# Fitting a minibinder to a nuclear receptor ligand-binding domain

A hydrophobic helical surface bordered by charged side chains and a serine-rich loop poses a mixed chemical problem: a binder must cover the nonpolar patch without leaving nearby polar groups buried and unpaired. Here that site belongs to an NR LBD domain-containing protein from Rhabditida, and the binder has 79 residues. All structures, and all judgments of whether a change helps or hurts binding, are computed rather than measured.

Target: MHTFFDSKLFEDNNACQKTNRAMAITEGVTVGWLPRSLQERRRDAVAAGKALSFSLSGLTPVMAAMIDYVMKPFRQLNISTTEFAALQAIMFFDPDTEGIDSASQRNVAAEQKKLLTALHRHIQKNYKSPMADERYANILLRIPTIRVSILNSVT

Starting binder: SRRRLRRRGRQLLRRLVERLVEDVEDDDERRRLVDSALDRFDREFGDDDDDEFDPEDEEDAAAIIMEILFETYPDVFFN

Computed backbone of the complex, before any changes:
């Protein structure tokens, strides 16, 4: 099982490792969020026997949404690599994913709950109440905004 | 025309980079980041204003713009 919460790797303050960490977070944000949306569009086009096509007008809403609802909010939150990795995992383990059976839905929900609890505990180690609870809520509130923004930008 | 497409792509890239770097307080640094992105677009897409329009050219421009935006992001947000 690959663990998303090896925080020791993400907390290293070495200048070289800090630079590599910053590059990894940026790449994860842009690649993990944008390619998934584009990968879904590519799969649908291939399944329908159509060539994948990008236009400048189709790119504009996607990139504006990525800047406004992903990149800037993460900068404003000063999101850490551990918080970001947890958020990505929580969004990946979505029990409301269309087309999964009830047993799979329960298993996915159980994994997501573990990730939610782990993120909360991690934030509590680094922030005092009530700031810890506020930060936890603010990070999780990005989830519906990101999903709606990306969906609207590709329709 | 390819010249018109290059102008459209450059304009779009400028707007997106300006949006991305709007919180940078130093006016000179903001200008440098925008100018650097536009210079890279000109190198990658090319300044050849061939009159022949190719739909693949629009896809190339979009791909170049996406690549530039991803590389500009680390310079602004994760020092």
């Amino acid at each position: 099982m690959h663990t998303f919460f090896d925080s020791k790797l993400f907390e290293d303050n070495n200048a070289c490792q800090k630079t590599n960490r910053a590059m990894a977070i940026t790449e994860g944000v842009t690649v993990g969020w944008l390619p998934r949306s584009l990968q879904e569009r590519r799969r649908d086009a291939v399944a329908a026997g159509k060539a994948l096509s990008f236009s400048l007008s189709g790119l504009t809403p996607v990139m504006a949404a990525m800047i406004d609802y992903v990149m800037k909010p993460f900068r404003q939150l000063n999101i850490s690599t551990t918080e970001f990795a947890a958020l990505q995992a929580i969004m990946f383990f979505d029990p409301d994913t269309e087309g999964i059976d009830s047993a799979s839905q329960r298993n996915v929900a159980a994994e997501q709950k573990k990730l939610l609890t782990a993120l909360h505990r991690h934030i509590q180690k680094n922030y005092k109440s009530p700031m810890a609870d506020e930060r936890y809520a603010n990070i999780l509130l990005r989830i519906p905004t990101i999903r709606v923004s990306i969906l609207n930008s590709v329709t | 025309s390819r010249r018109r497409l290059r102008r459209r792509g450059r304009q779009l890239l400028r707007r997106l980079v300006e949006r991305l770097v709007e919180d940078v307080e130093d006016d000179d640094e903001r200008r440098r980041l925008v100018d650097s992105a536009l210079d890279r677009f000109d190198r990658e897409f090319g300044d050849d204003d061939d009159d022949e329009f190719d739909p693949e050219d629009e896809e190339d421009a979009a791909a170049i713009i996406m690549e530039i935006l991803f590389e500009t992001y680390p310079d602004v947000f994760f020092n």

The binder initially engages the site mainly through helices 1 and 3. Each variant is built from, and compared with, the best design so far, called the template. Residues belong to the binder unless marked as the target's.

## Helix 3 and its approach loop

The first variant, E56L with F77Q, is predicted to strengthen binding. Loop position 56 makes no lasting contact in either form. On helix 3, F77 rests against target R75, whereas the glutamine only grazes it. The binder resettles, and L20 gains a backbone hydrogen bond to target R75. The local contacts do not explain the improvement, but both substitutions enter the template.

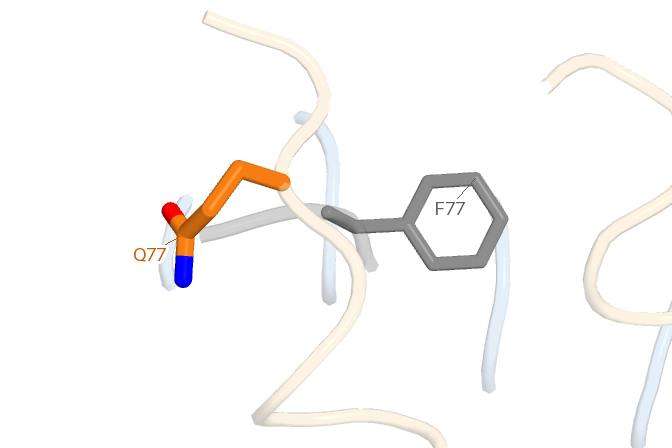
F77Q, with the old binder overlaid on the new pose, old side chain gray and new orange; target residues, blue in other close-ups, are too distant to appear. Here and below, any dashes link polar atoms that lie close in one sampled model; only those that persist from model to model count as bonds in the text.

After A62S and L69V, the computed affinity is higher. A62 only brushes the target, but serine hydrogen-bonds to the backbone of target F54, S55 and L56. V69 keeps the leucine's contacts with target I67 and M71 and adds target M63 as the binder adjusts. A small hydroxyl plausibly suits the loop's backbone groups, although either substitution could be responsible. Both carry forward.

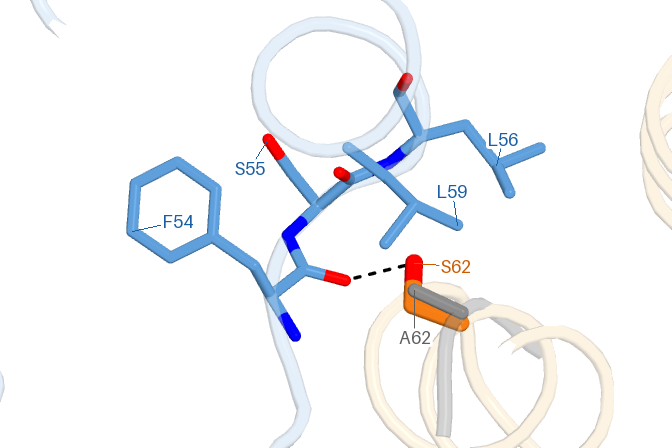
A62S beside target F54, S55, L56 and L59, with the old binder overlaid on the new pose.

## The hydrophobic patch

Relative to the template, L16D with V76W is predicted to bind far worse. On helix 1, L16 lies against target M63 and I67, while V76 on helix 3 meets target R75. Neither replacement holds a contact, and the binder docks differently. Either charge near the patch or the bulky indole could disturb the fit. The template stays.

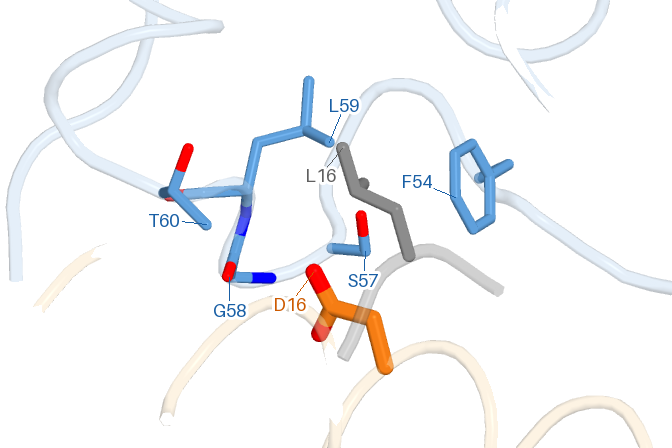
L16D with target F54, S57, G58, L59 and T60, the old binder overlaid on the new pose.

L16D and Y73F, when placed in the template, shift predicted binding sharply for the worse and are dropped. D16 reaches target I67 but not target M63. On helix 3, Y73 lies against target I25 and M71, whereas phenylalanine merely skims the methionine. R19 and L20 also lose target I67, suggesting looser coverage of the patch.

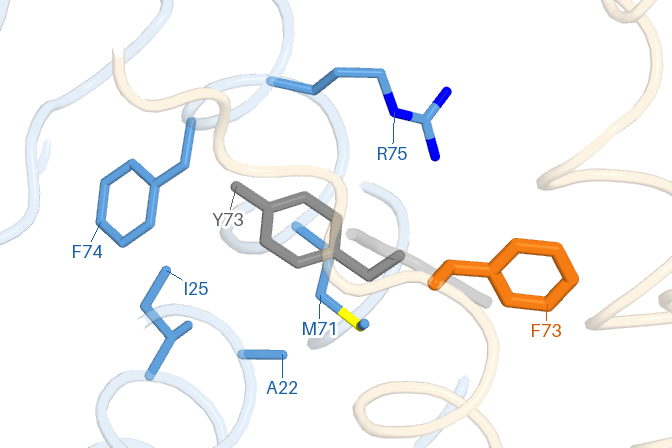
Y73F among target A22, I25, M71, F74 and R75.

The modelled outcome for R19K with Y73F, against the same template, is a large loss. On helix 1, lysine preserves the arginine's contact with target I67, salt bridge to target D68 and backbone hydrogen bond to target K72. F73 keeps target M71 but loses target I25. Suspicion falls on the missing tyrosine hydroxyl, though Y73F is not tested alone.

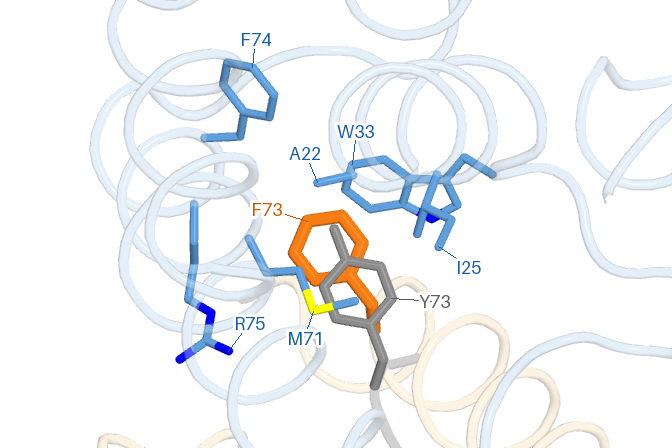
Y73F with target I25, W33, M71, F74 and R75.

In the variant with M66Q and Y73H, the association is expected to be much weaker than in the template. M66 on helix 3 normally contacts target L59, and Y73 contacts target I25 and M71. Both replacements are more polar and may suit these partners poorly, but the variant cannot be placed reliably, so its contacts are unknown.

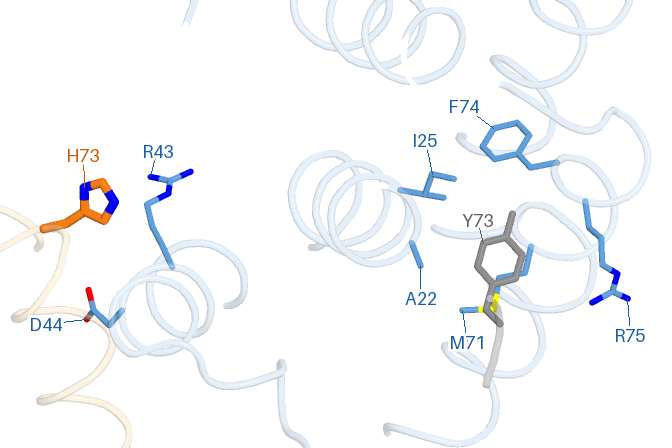
Y73H overlaid on the template's pose, near target I25, M71, F74 and R75.

## The charged rim and the target's loop

The prediction is that D23Y with E58I greatly weakens binding. In the template, loop residue D23 forms a salt bridge with target R75, while E58 on helix 3 lies along target S55 and L56 and hydrogen-bonds to the latter's backbone. No dependable arrangement emerges for the variant. Removing carboxylates at both edges may cost the binder its alignment.

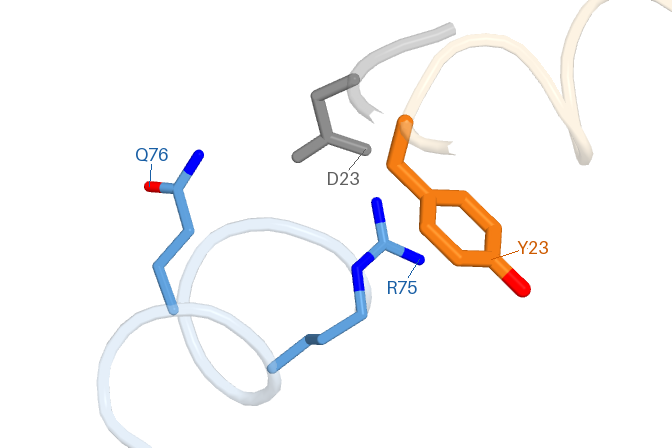
D23Y overlaid on the template's pose, beside target R75 and Q76.

After E22Q and S62W, predicted affinity is lower, so the template stands. Loop residue E22 gives up its salt bridge with target K72. Tryptophan trades the serine's hydrogen bonds for contact with target L56, L59, T60 and M63. The binder moves, parting D23 from target R75. The added nonpolar contact apparently fails to repay the lost polar pairings.

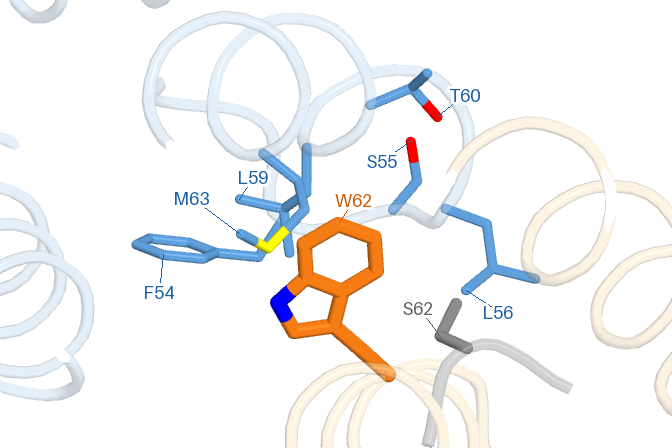
S62W among target F54, S55, L56, L59, T60 and M63.

Compared with the template, R19H with S62F is expected to bind far worse. Histidine replaces the salt bridge to target D68 with a hydrogen bond. F62 touches target L59 and M63, but its ring cannot supply the serine's hydrogen bonds, and the D23 salt bridge disappears again. Both aromatic replacements accompany losses, suggesting that position 62 suits something small and polar.

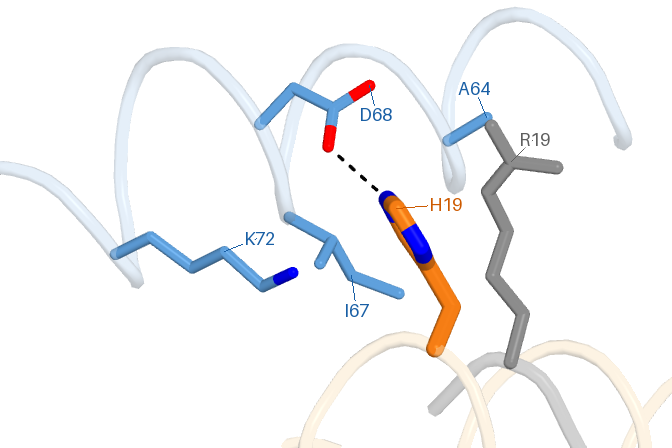
R19H beside target A64, I67, D68 and K72.

Placing E58K and A63N in the template moves computed binding strongly in the unfavorable direction. Lysine loses the glutamate's hold on target S55 and L56, and D23 separates from target R75. On helix 3, N63 just reaches target R42, where alanine had no regular partner. Lysine cannot accept a backbone hydrogen bond through its side chain, which may loosen this edge.

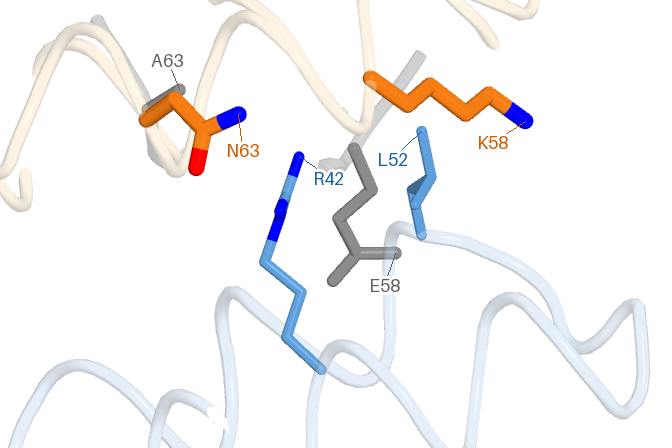
E58K and A63N with target R42 and L52, the old binder overlaid on the new pose.

The predicted outcome for E58D with A63N is roughly a wash, and the template is retained. Aspartate still touches target S55, without the hydrogen bond to target L56, and N63 brushes target L52 and S53. That hydrogen bond therefore looks dispensable. This variant differs from the previous one only at position 58, isolating a preference for aspartate over lysine, plausibly because of charge.

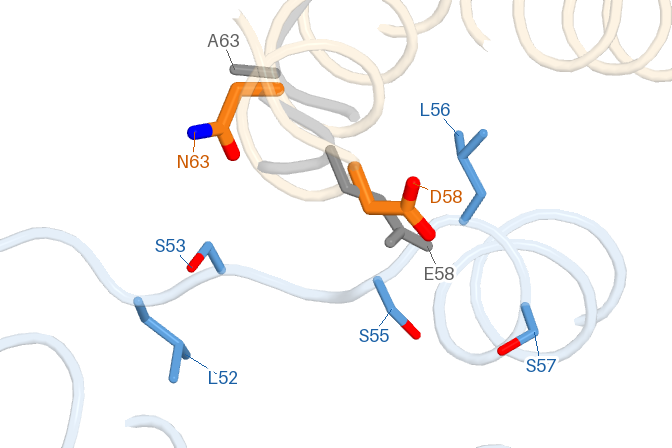
E58D and A63N beside target L52, S53, S55, L56 and S57.

With E58Y and I65L, modelled binding is much weaker than in the template. Tyrosine removes the acid beside the target's loop, and leucine reshapes the helix 3 side chain that meets target L59. The loss fits a preference for an acid at position 58, but the variant's placement is too uncertain to show what happens.

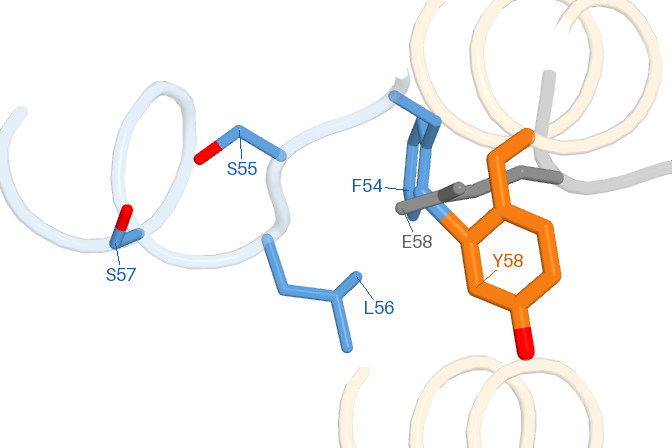
E58Y near target F54, S55, L56 and S57.

## Both ends of helix 3 and the neighboring surface

E22F with Q77S is expected to leave binding about unchanged, and neither is kept. F22 loses the salt bridge to target K72, while position 77 exchanges contact with target R75 for a hydrogen bond to target N78. Either that salt bridge contributes little or the new contacts offset its loss.

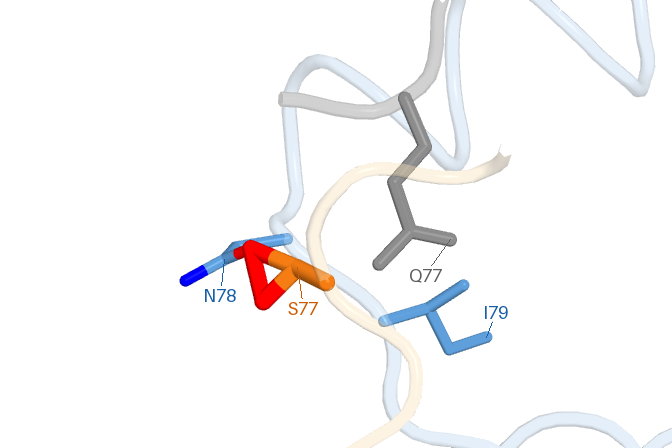
Q77S beside target N78 and I79, with the old binder overlaid on the new pose.

After L16D and P74R, the predicted affinity is higher, and both join the template. D16 retains target I67 but loses target M63. Position 74 on helix 3 has no persistent contact as proline or arginine. The binder repositions, bringing Q77 against target I79 and F78 against target F84. Replacing proline may let the helix end settle differently. L16D accompanies large losses earlier, so its effect evidently cannot be read apart from its partner substitution.

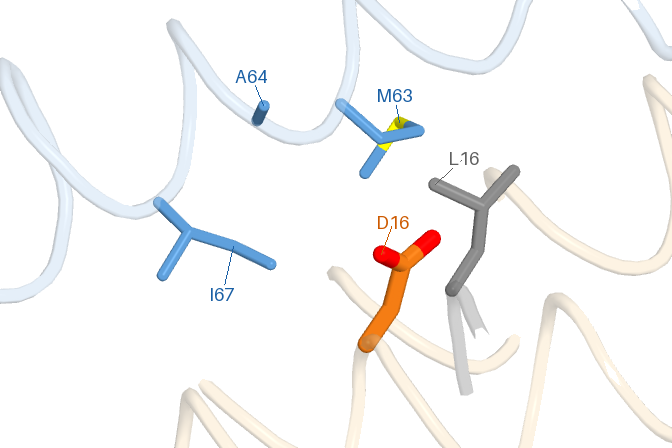
L16D beside target M63, A64 and I67.

Relative to this new template, A61D with Y73V is predicted to bind far worse. On helix 3, A61 lightly touches target L56, and Y73 now sits against target M71 and F84. The variant yields no trustworthy structure. Valine may be too short to fill the tyrosine's place, though the added charge could also matter.

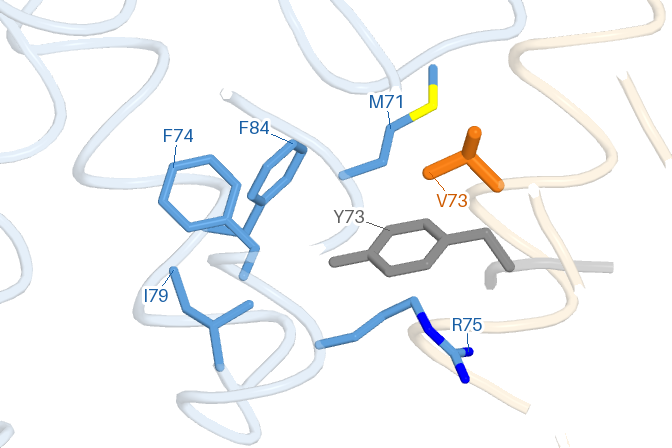
Y73V among target M71, F74, R75, I79 and F84.

D54K and A63S, when placed in the template, leave computed binding about where it was and are not adopted. Loop position 54 has no stable partner with either charge, and serine loses only the alanine's glancing contact with target I25. Both positions appear peripheral.

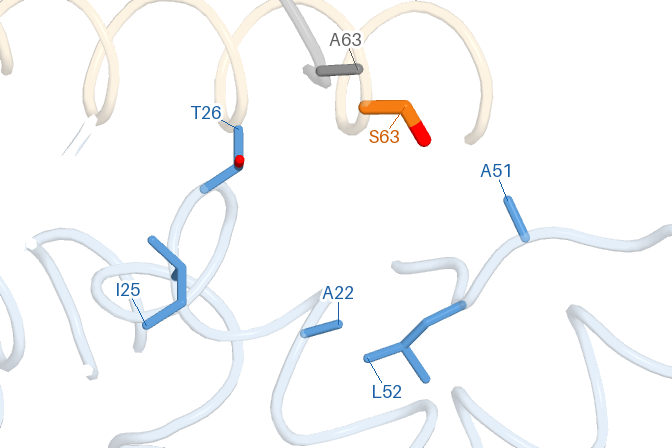
A63S with target A22, I25, T26, A51 and L52.

## The whole interface

The best design carries L16D, E56L, A62S, L69V, P74R and F77Q. It is predicted to bind far better than the starting binder, with a confidently modelled interface.

Final binder: SRRRLRRRGRQLLRRDVERLVEDVEDDDERRRLVDSALDRFDREFGDDDDDEFDPLDEEDASAIIMEIVFETYRDVQFN

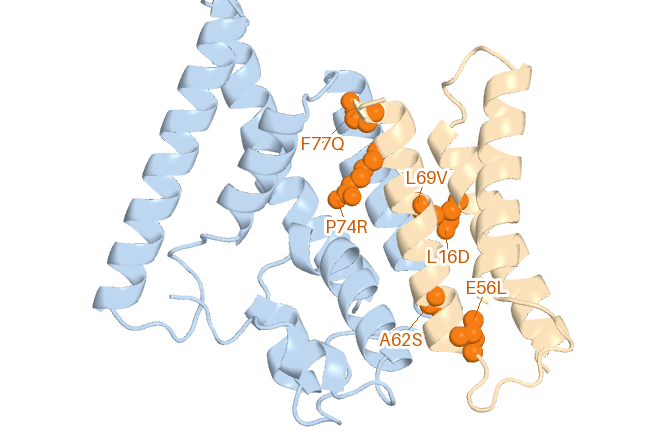
The final complex, with the target pale blue, the binder pale orange and side chains that differ from the start as orange spheres.

The predictions favor a nonpolar face on helix 3: I65 and M66 against target L59, V69 and F70 around target M71, and Y73 and F78 against target F84. At the target's loop, they favor a small hydrogen-bonding residue at position 62 and an acid at 58. Along the charged rim, R19 pairs with target D68 and D23 with target R75, while E22 looks more negotiable. Position 77 accommodates a polar side chain, and position 16 can accept aspartate alongside P74R.

Because the substitutions come in pairs, most individual preferences remain inferences. Within that limit, the predictions argue against aromatic bulk at 62, lysine or hydrophobic residues at 58, giving up the R19 or D23 salt bridges, and replacing Y73, even with phenylalanine.